# Designing a minibinder against a nucleotidyltransferase domain

An isoleucine, set on a helix between a proline and an arginine, marks the site studied here. The target is a nucleotidyltransferase domain-containing protein from a Limisphaerales bacterium, and its partner is a 77-residue minibinder. Every structure and binding outcome below is predicted rather than measured.

Target sequence: MKAAYEDLLQTATQRLVAEFQPEEIYLFGSHAWGTPGQDSDIDLMVIVPSSDERPIRRDQRAQRCLGRLLISADVLVRTRHEVNRVREVLGSLTHEVLHKGRKVYG

Starting binder: QNESEKTAEFLAVIFRWLENNPDAAEKFIKFVEDEADDGEIDIDNDEDIVRGFFEFLRDNGLDIVYLKFKRYWRRLQ

A model of the two together, with the target as the first chain:
Amino acid sequence: MKAAYEDLLQTATQRLVAEFQPEEIYLFGSHAWGTPGQDSDIDLMVIVPSSDERPIRRDQRAQRCLGRLLISADVLVRTRHEVNRVREVLGSLTHEVLHKGRKVYG
Amino acid sequence: QNESEKTAEFLAVIFRWLENNPDAAEKFIKFVEDEADDGEIDIDNDEDIVRGFFEFLRDNGLDIVYLKFKRYWRRLQ
Repeated sequence: MKAAYEDLLQTATQRLVAEFQPEEIYLFGSHAWGTPGQDSDIDLMVIVPSSDERPIRRDQRAQRCLGRLLISADVLVRTRHEVNRVREVLGSLTHEVLHKGRKVYG
Repeated sequence: QNESEKTAEFLAVIFRWLENNPDAAEKFIKFVEDEADDGEIDIDNDEDIVRGFFEFLRDNGLDIVYLKFKRYWRRLQ
């Protein structure tokens, strides 16, 4: 069971890497710092160097990329610039992800 | 519960949040007006307004709010 979860996470990571060529990917939320239940969402932050897309379009593309793998996944795709603007803002999601998240790529 | 009732329920929650967050509400109204002018949102279509709200939250970096509403919407479906 735990090994199957890690295989799924690795497959999702590989698909996101192929799609976005990111610098880093972090796992956050209950799977990184909480006590996940069976229905808990898998939360991923994908950090790319730059993007010409609006944030929601990146997220939609990420969701389609994961397709049948992770029905209950939430993926946020942010640029390095967007991350850097708020990485030291205490209480921001980005700050929590970088400090308490699990880096799964990069 | 039919799809239009679920959407109406969700919009009521959205509008309550906007009522309590007037700066965001002002920006959201401007966003909707601009998207309607561009043909991306039909202001008479509740599903377009819901989609627009999610776009607005992400465009404005309101990630925690975005995730909370996205999870709630998913459960209503």

Each design changes binder residues in the current lead, the best design so far.

## D63G and Y66F

Both positions lie on helix 4. The starting binder has no reliable placement on the target, so their contacts are unknown. Would these changes hurt binding?

Result: Yes, they are predicted to hurt. Placement stays uncertain, leaving no contacts to explain why.

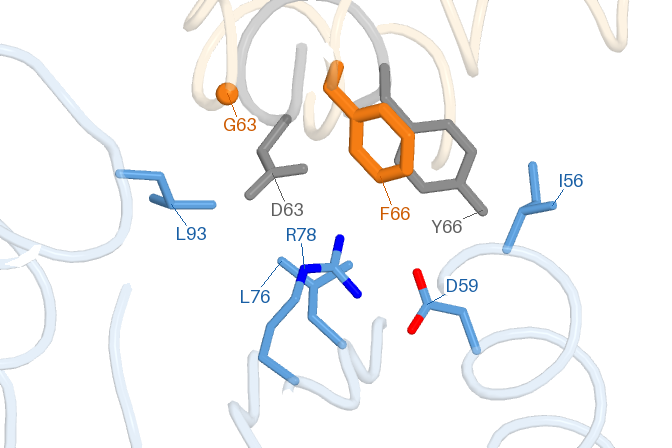
D63G and Y66F near target I56, D59 and L76, with old side chains gray, new ones orange and target residues blue. Only one of the repeated predictions is pictured each time, with dashes for its possible hydrogen bonds; only those that persist from model to model count as bonds in the text.

## D59W and D63V

Two binder aspartates with unknown contacts, on helices 3 and 4, become hydrophobic. Better binder, worse binder, or equivalent?

Result: A worse binder in the prediction, again without a dependable pose to interpret.

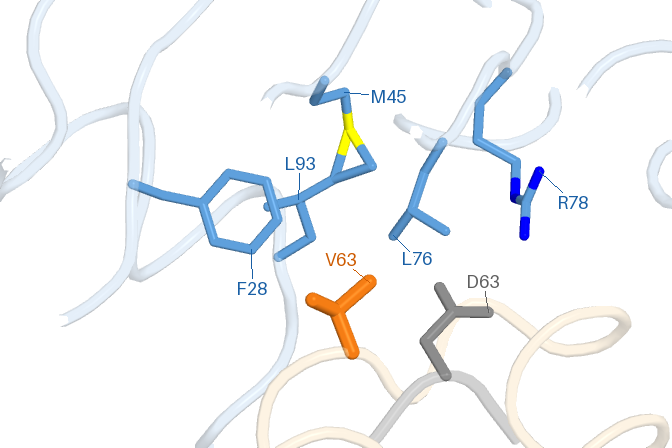
D63V near target F28, L76 and L93.

## F54G and L67F

Helix 3 loses an aromatic ring and helix 4 gains one, both at positions without known partners. What does this do to binding?

Result: It weakens predicted binding. Glycine may destabilize the helix, though no trustworthy complex emerges to check against.

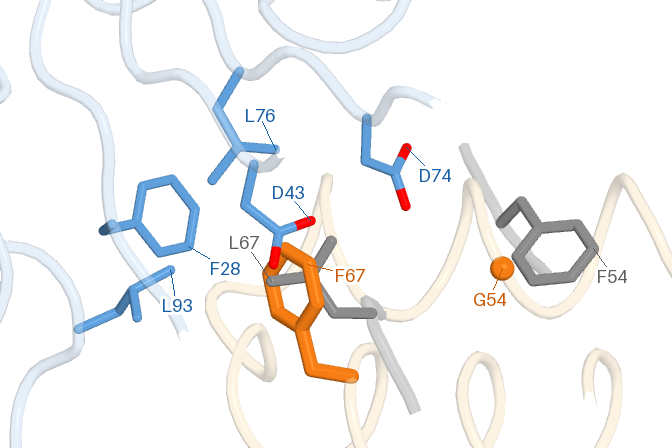
L67F and F54G with target F28, D43 and L76.

## R58I

On helix 3, an arginine with undetermined contacts becomes isoleucine. Would this variant be preferred over the current lead?

Result: Yes, it is predicted to bind far better and becomes the lead. The binder now docks with I58 against target P55 and I56. A nonpolar side chain probably suits this hydrophobic patch, where nearby target arginines could repel a positive charge.

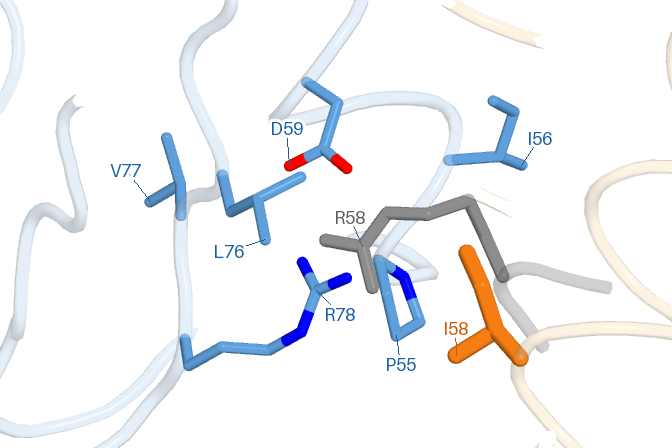
R58I beside target P55, I56 and R78.

## I58F and R71K

Binder I58 touches target P55 and I56, while R71 on helix 4 forms salt bridges with target D41, D43 and D74. What's the verdict on changing both?

Result: Favourable: modelled binding improves, and both changes carry forward. F58 meets target P55, R78 and E82, and K71 keeps all three bridges. The ring's reach may help, but neither change is tested alone.

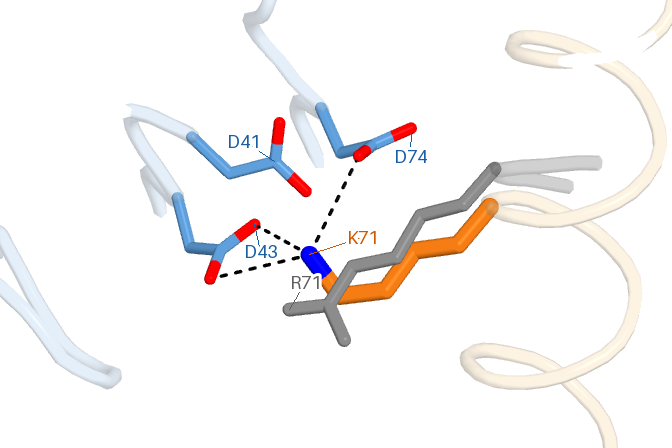
R71K with target D41, D43 and D74.

## F58Y and R74Y

Binder F58 rests on target P55, R78 and E82. On helix 4, R74 pairs with target D41 and D74 and bonds to the backbone of A73. Could you tell me whether two tyrosines improve affinity?

Result: No, predicted affinity drops sharply, and the binder can no longer be placed reliably. Removing a positive charge beside the aspartates plausibly contributes.

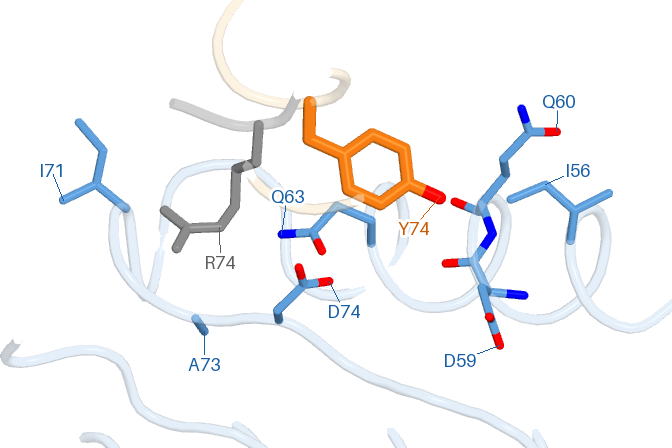
R74Y near target Q63, A73 and D74.

## E55N and F58I

On helix 3, E55 forms a salt bridge with target R54, and F58 spans target P55, R78 and E82. Would these changes hurt how the binder sticks?

Result: Yes, they are predicted to hurt badly. N55 only grazes target R54 and I56, I58 retains just P55, and binder R74 loses several contacts. In this background, the shorter pair seems to loosen the interface.

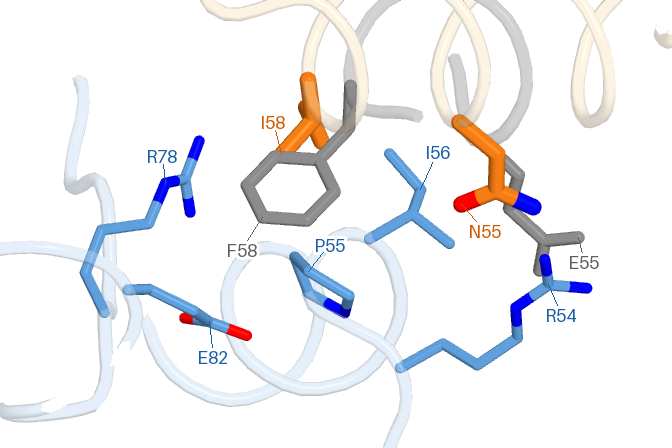
F58I and E55N beside target R54, P55 and R78.

## E55V and Y66R

Binder E55 pairs with target R54, while Y66 lies against target L76 and hydrogen-bonds to target D59. Is this variant better, worse, or equivalent?

Result: A much worse binder, as modelled. The pose shifts, with V55 on target P55 and I56. R66 bridges to target D74 but approaches target R78, so repulsion may compound the loss of the old bonds.

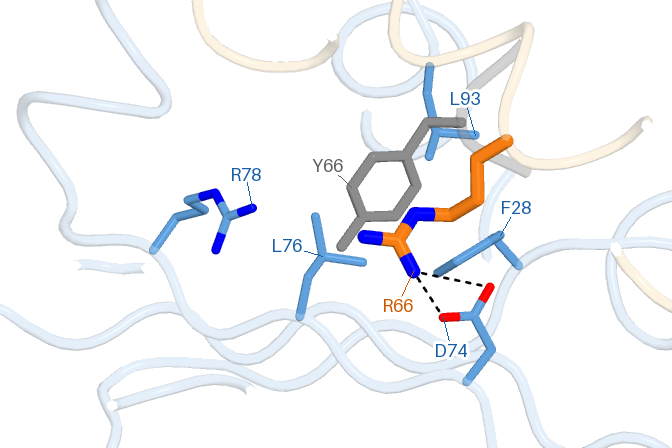
Y66R near target D74, L76 and R78, with the old binder laid onto the new pose.

## F58Y and Y66L

Binder F58 contacts target P55, R78 and E82, and Y66 contacts target D59 and L76. What does replacing both do to binding?

Result: It greatly weakens computed binding. Y58 hydrogen-bonds to target D59, but L66 scarcely reaches target L76 and R78, and binder F54 leaves target I56. The new bond apparently cannot repay the lost packing.

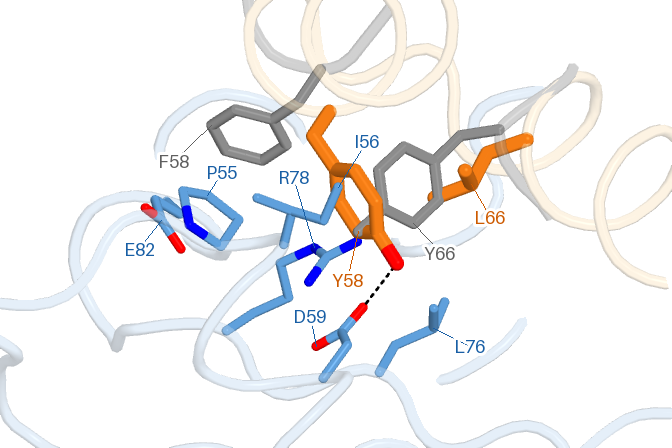
F58Y and Y66L with target P55, D59 and L76.

## F58R and K70R

Binder F58 covers target P55. K70, on helix 4, touches target D59 and L76, bonds to Q63 and pairs with D74. Would two arginines be preferred?

Result: No, the current lead is expected to bind far better. R58 bridges to target D59 but sits near target R78, while R70 keeps only its salt bridge. Repulsion and reduced packing are likely costs.

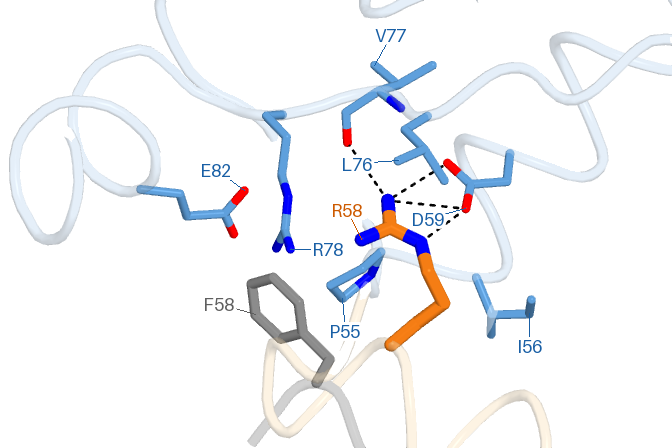
F58R among target P55, D59 and R78.

## L67Y and K70Y

Binder L67 touches target F28 and L76, and K70 reaches target D59, Q63, D74 and L76. What's the verdict on tyrosine at both?

Result: Favourable: predicted binding improves, giving a new lead. Y67 adds target L93 and a hydrogen bond to D43. Y70 lies against target I56 and bonds to the backbone of target D59. Tyrosine probably suits this mixed surface by combining a ring with a hydroxyl.

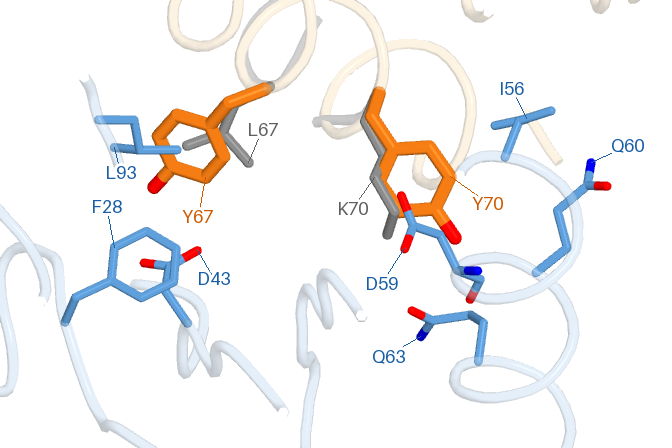
K70Y and L67Y with target F28, D43, I56 and D59.

## F58K and R74L

Binder F58 still meets target P55, R78 and E82, and R74 bridges to target D41 and D74. Could you say whether these changes improve affinity?

Result: No, computed affinity falls steeply, and no dependable pose remains. Putting charge on the hydrophobic patch and removing it from the acidic one may both matter.

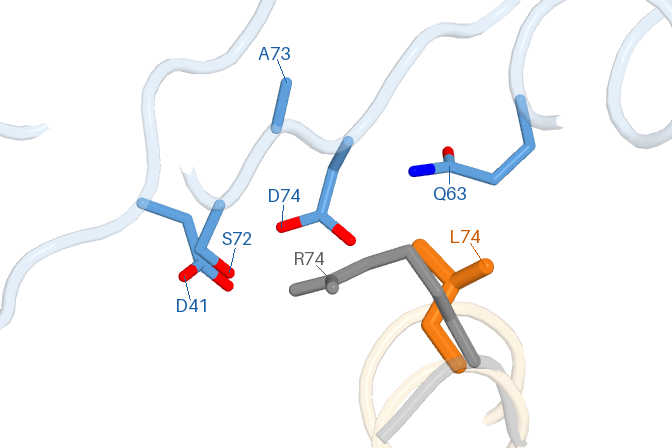
R74L near target D41, A73 and D74, with the variant laid onto the earlier design's pose.

## K30Q

K30, on helix 2, makes no lasting contact with the target. Would glutamine hurt binding?

Result: No, the prediction shows no real effect, so the lead keeps K30. Q30 also lacks a steady partner, which probably explains the tie, although binder R75 gains a bridge to target D39.

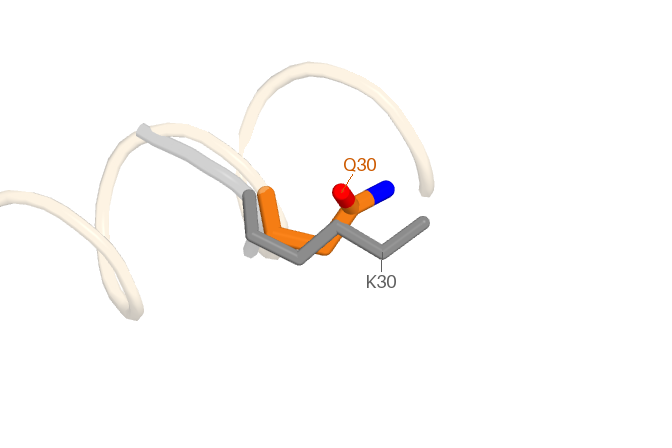
K30Q, with no target residue close enough to draw.

## E55W and R75Q

Binder E55 leans on target R54, and R75 on helix 4 pairs with target D41. Better binder, worse binder, or equivalent?

Result: A worse binder, by prediction. W55 still touches target R54, but binder D59 loses its bridge to that arginine. Q75 offers target D41 only a hydrogen bond. Weaker charge pairing may be responsible, despite a bridge regained by binder K71.

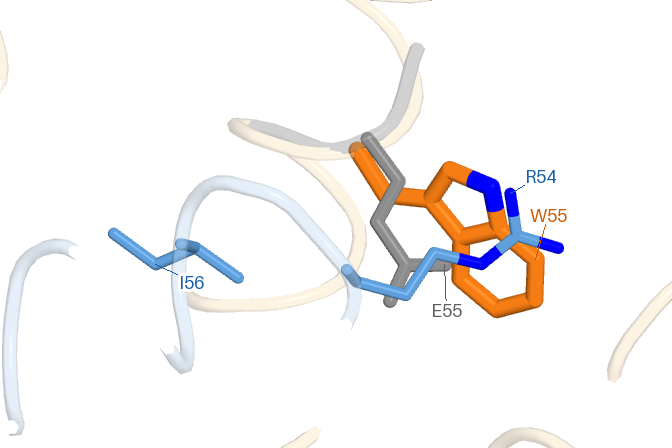
E55W beside target R54 and I56.

## R51E and E55N

On helix 3, R51 sits near target R57, and E55 touches target R54. What do these changes do to binding?

Result: They strengthen predicted binding, and both are kept. E51 forms a salt bridge with target R57 and contacts I56, while N55 stays against target R54. Turning repulsion into attraction is a plausible reason, though R51E is not isolated.

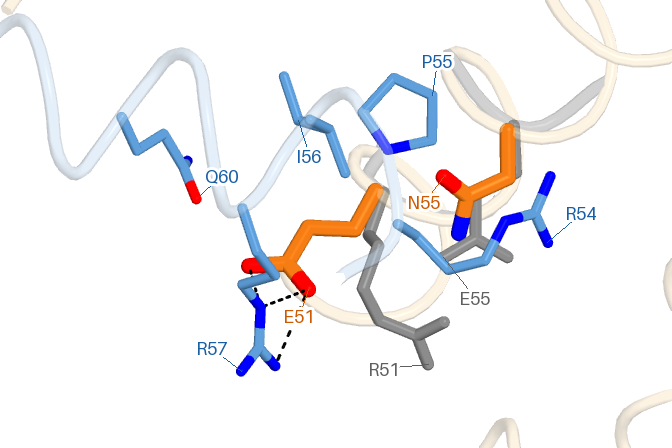
R51E and E55N with target R54, I56 and R57.

## D38A and F58I

D38, on helix 2, has no consistent target partner, while F58 touches target P55, R78 and E82. Would this variant be preferred over the current lead?

Result: Yes, it is modelled to bind better and takes the lead. I58 keeps those partners, and its backbone bonds to target R85. Binder N55 and D63 gain hydrogen bonds to target I56 and T94, respectively. A38 has no steady contact but could contribute indirectly. N55 and I58 fared badly together earlier, so their value seems to depend on the surrounding sequence.

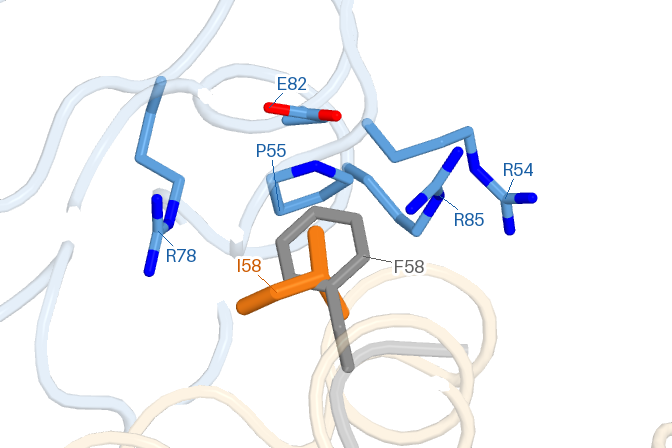
F58I among target P55, R78, E82 and R85.

## The best design

The best design carries D38A, R51E, E55N, R58I, L67Y, K70Y and R71K. It is predicted to bind far better than the start, with a confidently modelled interface.

Final sequence: QNESEKTAEFLAVIFRWLENNPDAAEKFIKFVEDEADAGEIDIDNDEDIVEGFFNFLIDNGLDIVYYKFYKYWRRLQ

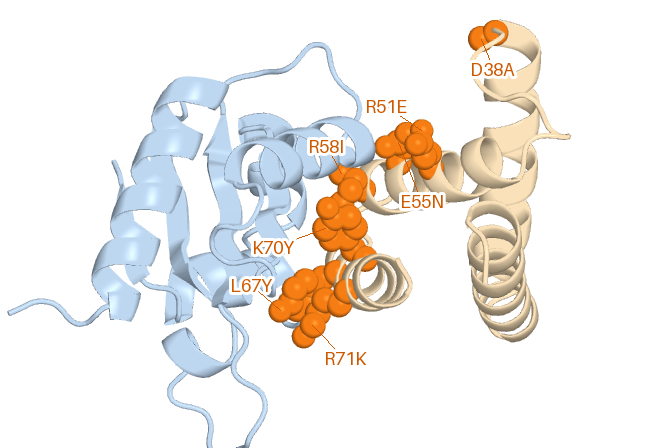
The whole final complex, with the target pale blue, the binder pale orange and side chains that differ from the start as orange spheres.

## What this target wants

On binder helix 3, the predictions favour hydrophobic cover for target P55 and I56: isoleucine or phenylalanine at position 58, supported by F54. R58I is the only gain traced to a single change. Around this core, binder E51 pairs with target R57, binder E35 and D59 pair with target R54, and N55 bonds to the target backbone.

On helix 4, they favour tyrosines at 66, 67 and 70, which cover target F28, I56, L76 and L93 while hydrogen-bonding to target D43 and D59. Binder D63 bonds to target T94, and positive side chains at 71, 74 and 75 meet target D41 and D74.

The predictions argue against positive charge or tyrosine at binder position 58, replacing D63 or Y66, and neutralizing R74 or R75. Most of these warnings come from paired changes, so the blame on any one residue remains tentative.